Target: BspA family leucine-rich repeat surface protein from Collinsella

Target sequence: MPVRRSDPIDLSKLDTSDCTTLEGMFRGCSSVTELFDLDRLDTSNVENTSYMFLNCLTLKAVSILGWEASGITDVDQMLSGCSTYILATEEQREFLNKITGSTQHGIWTRNLS

Starting minibinder: LSARERRILEQFRRAVSEALKPFAKSGNDIIVDVEGGELVIEIDESVFTDEEMYRIDKSIQRTILEVLRQN

Backbone model:
């Protein structure tokens, strides 16, 4: 579902509950600065996020706080060409390590006690 | 961690702490701090409903983006 023109994108009406892949979903969206309700995407059946944000050159921050990430095994180049802050939980740390490698992304953890 | 990065993290800490004050029900149920070069937000989930957590998460996201737009 490529989006090219507006700085903020509102995902609140998108239903991904049956999706097994989000591969390349925002690939090349170089003018997008914000993705509203990205954290609300249902990722419970998602296995593949490869290239999802490839070359999102102006994306400032993403939230994955609501993502079920344990089933996501394919993350090739998910954030290549994207220098974004990531808002996540400590439970998602293994996923974060896979998609960021060792450097370059600001990570913000929201943890429930 | 560069001086610029430390300054930005402190801006985030202050802004998020201020933005979340209206949600707090006691002095300890929301704690915002900087640890190891990361902003860490700790929330006592037993205090907040799912709807309140949604609003808190949206307030965090909006606040982060507002600080980033200023820098």
């Amino acid at each position: 579902m490529p989006v090219r023109r507006s700085d903020p994108i509102d995902l609140s009406k998108l239903d991904t509950s049956d999706c097994t892949t989000l591969e390349g979903m925002f690939r090349g969206c170089s003018s997008v600065t914000e993705l509203f309700d990205l954290d609300r995407l249902d990722t419970s059946n998602v296995e593949n996020t490869s290239y999802m944000f490839l070359n999102c050159l102006t994306l400032k921050a993403v939230s994955i706080l609501g993502w079920e990430a344990s089933g996501i095994t394919d993350v090739d180049q998910m954030l290549s060409g994207c220098s974004t802050y990531i808002l996540a939980t400590e439970e998602q740390r293994e996923f974060l390590n896979k998609i960021t490698g060792s450097t370059q992304h600001g990570i913000w953890t929201r943890n429930l006690s | 961690l560069s001086a610029r990065e430390r300054r930005i993290l402190e801006q985030f800490r202050r802004a998020v702490s201020e933005a979340l004050k209206p949600f707090a029900k006691s002095g300890n149920d929301i704690i915002v701090d900087v640890e190891g070069g990361e902003l860490v937000i700790e929330i006592d989930e037993s205090v907040f409903t799912d709807e309140e957590m949604y609003r808190i998460d949206k307030s965090i996201q909006r606040t982060i983006l507002e600080v980033l737009r200023q820098n």

Every structure and binding effect described here is a computer prediction, not a measurement.

## Variant 1

In the binder, V40 grazes the target, I41 pairs its backbone with target T109 and N111, and Q61 hydrogen-bonds to target D39 and S63. What does V40→A/I41→V/Q61→E do?

Prediction: Predicted affinity is essentially unchanged, so the starting design remains the running best. V41 loses the backbone pairing, while E61 meets target L87 but brings a negative charge near target D39. The contacts do not explain why these apparent costs are tolerated.

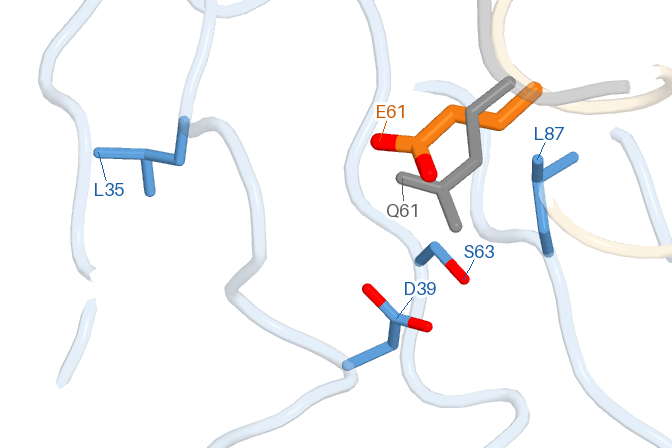
Q61→E near target L35, D39, S63 and L87, with the old side chain gray, the new one orange and target residues blue. Throughout, dashed lines are the polar contacts of just the one model drawn; some don't hold up in repeat predictions, and the text doesn't count them.

## Variant 2

Binder F12 rests against target Y85 and W108, and binder I64 against target L87 and W108. How does F12→W/I64→Y fare?

Prediction: Predicted affinity decreases sharply, and no reliable binding pose emerges. Larger rings may overcrowd this hydrophobic patch, though neither mutation can be blamed individually.

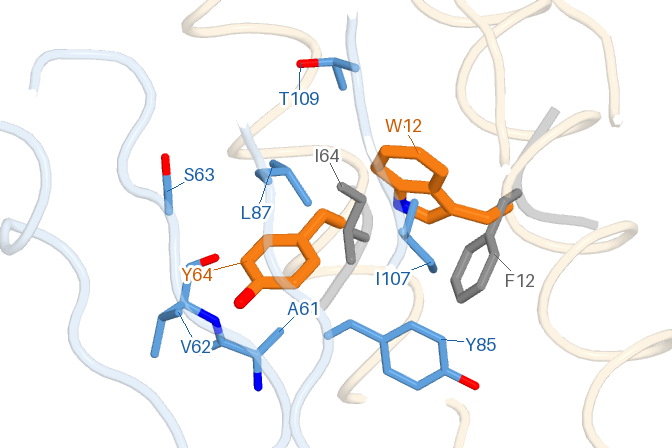
F12→W/I64→Y, with target residues including A61, Y85, L87 and I107.

## Variant 3

I64, in the binder's second helix, lies against target L87 and W108. What follows from I64→K alone?

Prediction: There is a large decrease in predicted affinity, and the binder cannot be placed with confidence. Burying a charge among nonpolar side chains is probably too costly.

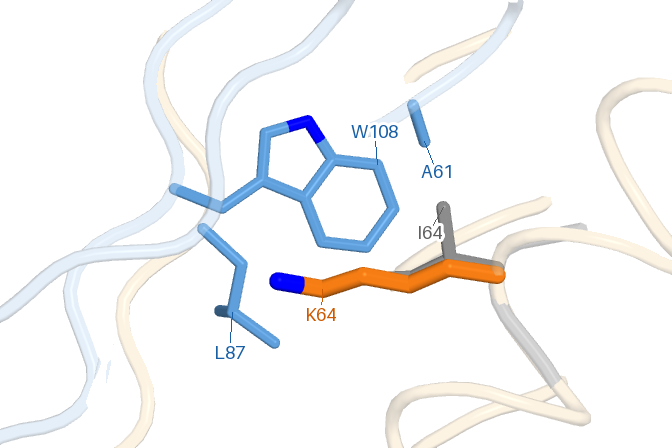
I64→K superimposed on the earlier pose, beside target A61, L87 and W108.

## Variant 4

Binder loop residue D44 only brushes target S113. Does D44→Q matter?

Prediction: Predicted affinity holds about level, and the mutation is not kept. Q44 makes no lasting target contact, suggesting that this side chain contributes little in this pose.

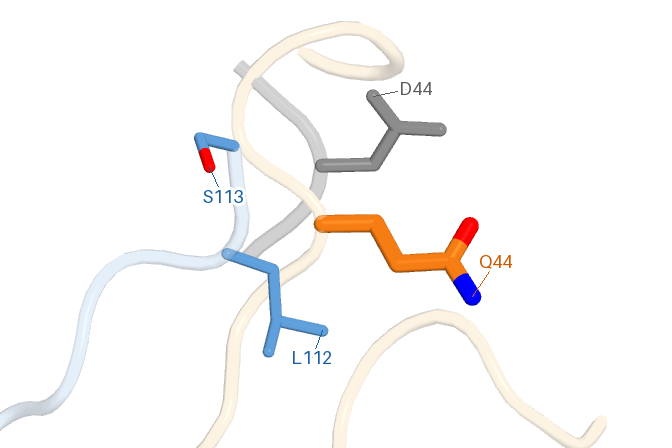
D44→Q beside target L112 and S113.

## Variant 5

I41, on the binder's second strand, forms backbone hydrogen bonds with target T109 and N111 and leans on R110. What is the effect of I41→F?

Prediction: Predicted affinity decreases. F41 contacts target I107, W108 and T109, and its backbone pairs with R110 instead. Binder R62 gains contact with target F36, but binder Q61 loses its bond to target D39. The ring may force a less favorable strand alignment.

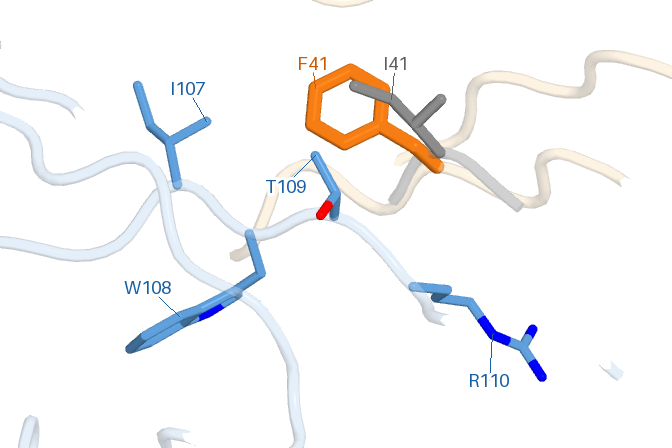
I41→F alongside target I107, W108, T109 and R110.

## Variant 6

Binder F12 touches target Y85 and W108, binder E45 meets target L112 and pairs with the S113 backbone, and binder Q61 hydrogen-bonds to target D39 and S63. What happens with F12→M/E45→Q/Q61→F?

Prediction: Predicted affinity increases, making this the running best. M12 has no stable contact, Q45 still touches target L112, and F61 settles against target A61, V62, S63 and L87. Covering that largely nonpolar patch plausibly helps, although this variant cannot separate the three mutations.

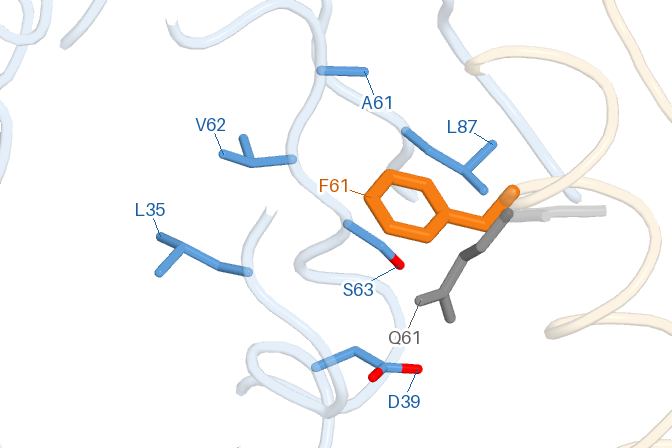
Q61→F among target residues including A61, V62, S63 and L87.

## Variant 7

Binder E38 forms a salt bridge with target R93. How does E38→Y compare with the running best?

Prediction: The mutation decreases predicted affinity. Y38 lies against target W108, but this aromatic contact apparently cannot make up for the lost charge pair.

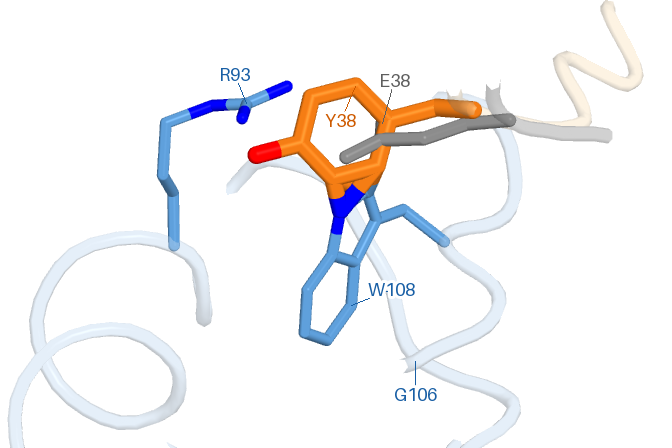
E38→Y near target R93, G106 and W108.

## Variant 8

Binder E38 pairs with target R93, binder F61 covers the patch around target V62 and L87, and binder I64 now just grazes target A61 and L87. What does E38→V/F61→N/I64→L do?

Prediction: Predicted affinity decreases steeply, leaving no trustworthy pose. Removing both a salt bridge and an aromatic anchor is a likely cause, but each mutation's share is unknown.

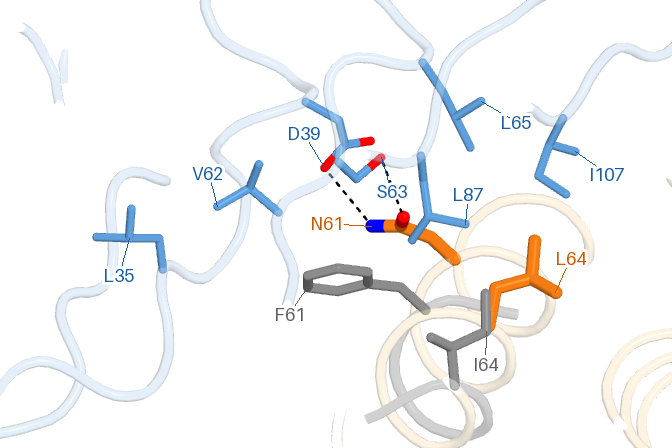
F61→N/I64→L, with target residues including V62, S63, L87 and I107.

## Variant 9

Neither V47, in a binder loop, nor E51, in its second helix, consistently touches the target. What comes of V47→A/E51→A?

Prediction: An increase in predicted affinity carries both mutations forward. Neither alanine makes a lasting target contact, so the interface offers no explanation. Alanine favors helices, and A51 might stabilize the binder itself.

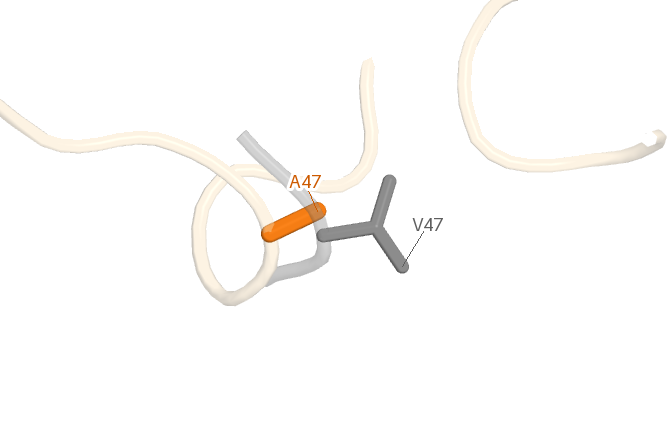
V47→A, with no target residue close enough to draw.

## Variant 10

Binder L65 sits against target E34. What is expected of L65→E?

Prediction: Predicted affinity decreases. E65 places its carboxylate near that of target E34, probably turning a useful contact into repulsion.

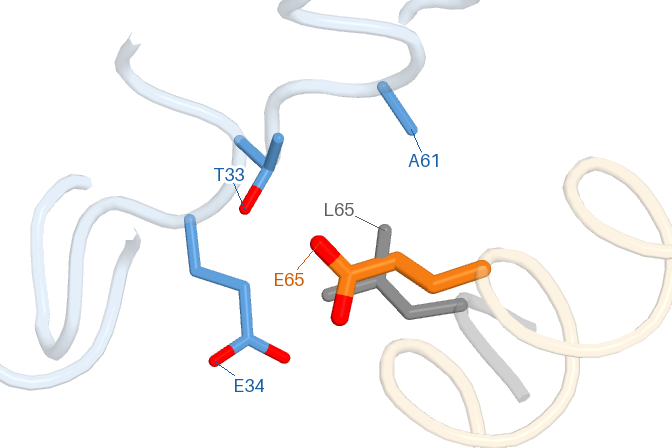
L65→E beside target T33, E34 and A61.

## Variant 11

Binder E5 skims target Y85, binder I43 lies along target R110 to S113 with backbone hydrogen bonds, and binder Y54 bonds to target D37 and rests on R40. How does E5→Y/I43→L/Y54→W fare?

Prediction: Little changes in predicted affinity, and the running best stands. Y5 contacts target Y85 and hydrogen-bonds to W108, L43 preserves the isoleucine's contacts, and W54 keeps target R40 but loses the D37 bond. Gains and losses may cancel.

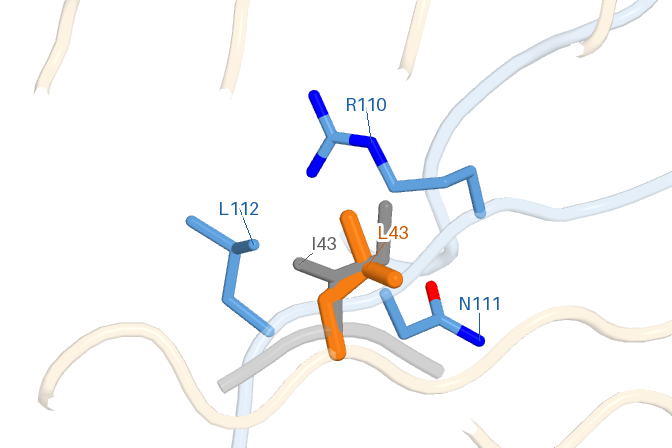
I43→L alongside target R110, N111 and L112.

## Variant 12

In the running best, binder Q45 touches target L112 and pairs with the S113 backbone. What does Q45→L change?

Prediction: Predicted affinity decreases. The pose shifts, leaving L45 only glancing contact with target R110 and N111. Binder M12 gains target Y85, but binder L39, I41 and I43 lose their packing against target W108, R110 and L112, respectively. Leucine here seems to unsettle the adjoining strand.

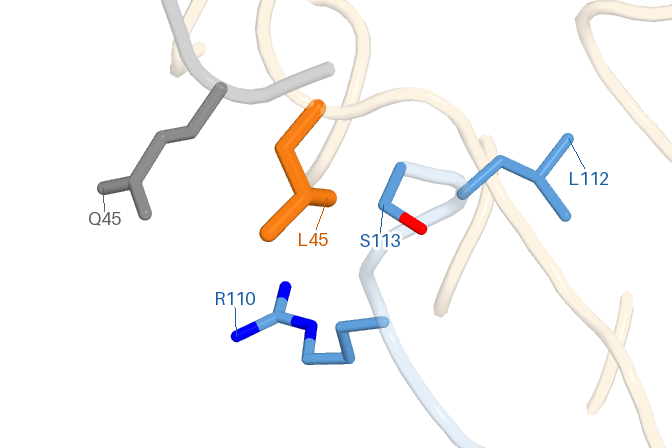
Q45→L near target R110, L112 and S113.

## Variant 13

D50, early in the binder's second helix, has no persistent target contact. What is the effect of D50→G?

Prediction: Predicted affinity increases, and G50 joins the running best. It too stays clear of the target, but the binder repositions. Binder M12 trades target W108 for Y85 and I107, and binder I31 reaches target L112, while binder E38 and L39 lose their packing against target I107 and W108, respectively. Glycine's backbone freedom may permit a better overall fit.

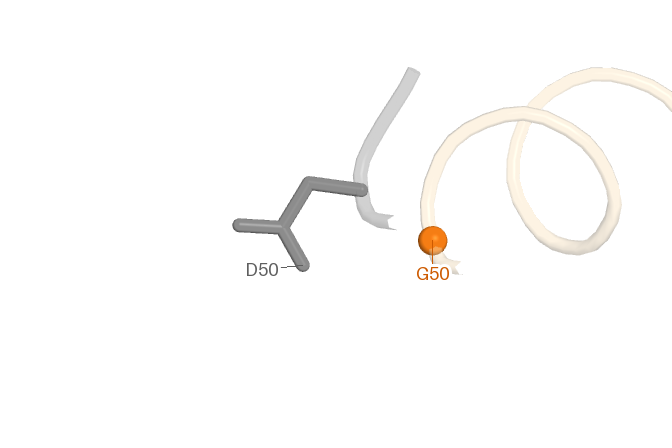
D50→G, with no target residue near enough to show.

## Variant 14

Binder E42 forms a salt bridge with target R110 and touches L112, binder D44 also touches target L112, and binder Q45 has a backbone hydrogen bond with target N111. What follows from E42→M/D44→L/Q45→F?

Prediction: Predicted affinity decreases greatly, with no dependable pose. This stretch probably needs some of its polar side chains, though the three mutations cannot be judged separately.

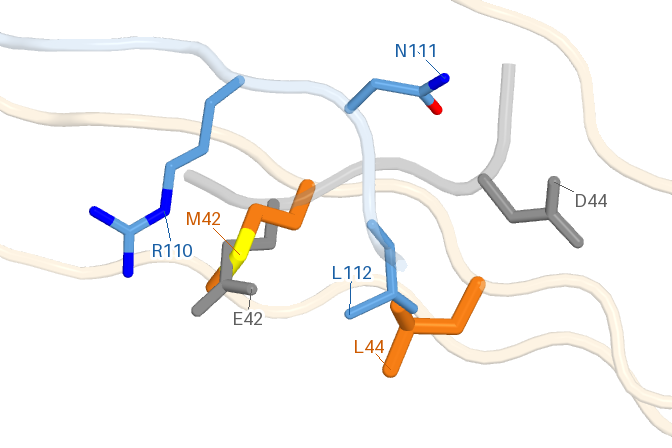
E42→M/D44→L superimposed on the earlier pose, beside target R110, N111 and L112.

## Variant 15

Binder F61 now contacts target F36, A61, V62, S63 and L87. What happens when F61→Q restores the starting residue?

Prediction: The reversal brings a large decrease in predicted affinity. Q61 hydrogen-bonds to target D39 and S63 and still touches L87, but gives up F36, A61 and V62. Binder M12, I31 and E38 also lose contacts. This single mutation isolates the value of F61, whose nonpolar coverage appears to outweigh those hydrogen bonds.

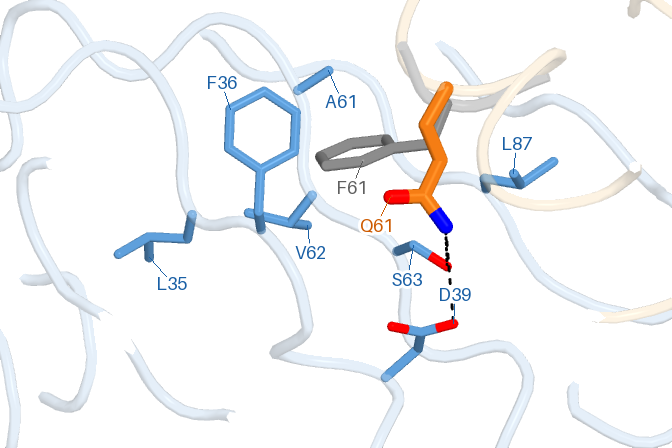
F61→Q among target residues including F36, D39, S63 and L87.

## Variant 16

Binder I31 touches target L112, binder E35 forms a salt bridge with target R110, and binder D57 lies against target L65. How does I31→V/E35→R/D57→S compare?

Prediction: Predicted affinity stays roughly the same, so none of these is kept. V31 and S57 make only light contacts, and R35 faces the like charge of target R110. Binder K58 gains a hydrogen bond to the target F36 backbone, while binder Y54 loses one to target R40. Opposing effects may balance.

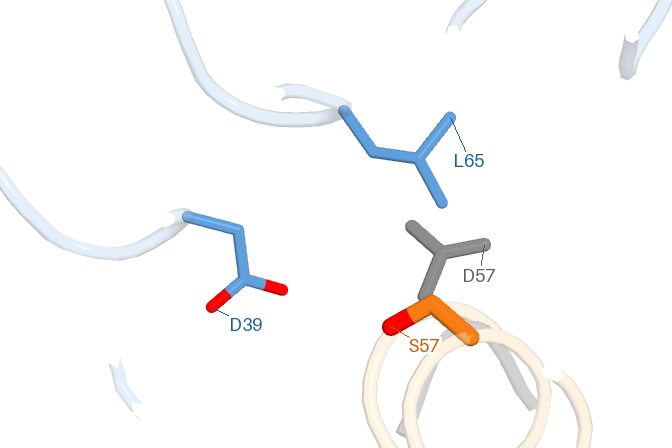
D57→S near target D39 and L65.

## Variant 17

Binder D57 still rests against target L65. What does D57→G do by itself?

Prediction: This mutation increases predicted affinity and enters the running best. G57 just brushes target L65 and L87, and binder K58 again bonds to the target F36 backbone. Removing a carboxylate near nonpolar L65 and acidic D39 of the target may let the helix seat better. Serine may have offered a similar benefit, masked by its companion mutations.

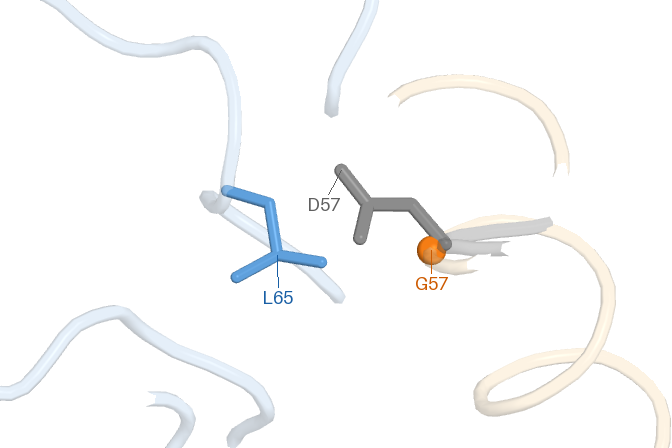
D57→G beside target L65.

## Variant 18

Binder E35 and R69 form salt bridges with target R110 and E34, respectively. What results from E35→P/R69→I?

Prediction: Predicted affinity decreases. P35 makes no sustained contact, and I69 meets target K60. Binder E5 and L65 gain contacts, but binder K58 and R62 lose their packing against target F36, as does binder I64 against target L87. The missing salt bridges, or proline distorting the first strand, could be responsible.

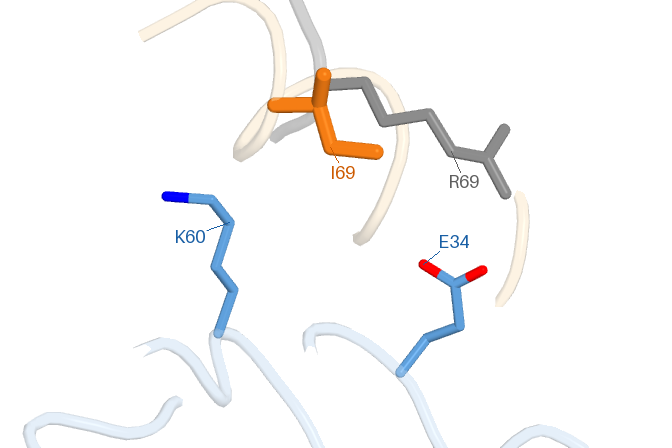
R69→I near target E34 and K60.

## The overall best

Variant 17 is the overall best, with predicted affinity far above that of the start. It carries F12→M/E45→Q/V47→A/D50→G/E51→A/D57→G/Q61→F.

Final sequence: LSARERRILEQMRRAVSEALKPFAKSGNDIIVDVEGGELVIEIDQSAFTGAEMYRIGKSIFRTILEVLRQN

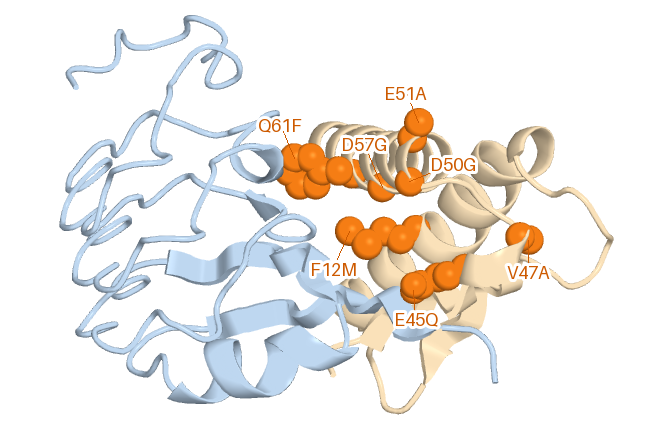
The final complex, with the target pale blue, the binder pale orange and side chains that differ from the start as orange spheres.

## What this target wants

The predictions favor a hydrophobic helix face over the target patch formed by F36, A61, V62, S63 and L87. Phenylalanine at binder position 61 is the best-supported anchor, with isoleucine at 64 and leucine at 65 beside it. Glutamine at 61, lysine at 64 and glutamate at 65 each lower predicted affinity.

They also favor a binder strand, L39 to I43, whose backbone pairs with target W108, R110 and L112 in the final model. Aliphatic side chains appear to suit binder positions 41 and 43, whereas phenylalanine at 41, leucine at 45 and an all-hydrophobic set at 42, 44 and 45 are disfavored.

Around this core, the models favor complementary charges, most clearly binder E38 opposite target R93. Binder E35 and E42 pair with target R110, binder K58 with target D37 and D39, and binder R69 with target E34, though none of these is tested alone, and one variant tolerates losing E35. Finally, the predictions favor small residues in and just before the early part of the binder's second helix: glycine at 50 and 57, and alanines at 47 and 51 taken together, even though they make little or no contact with the target.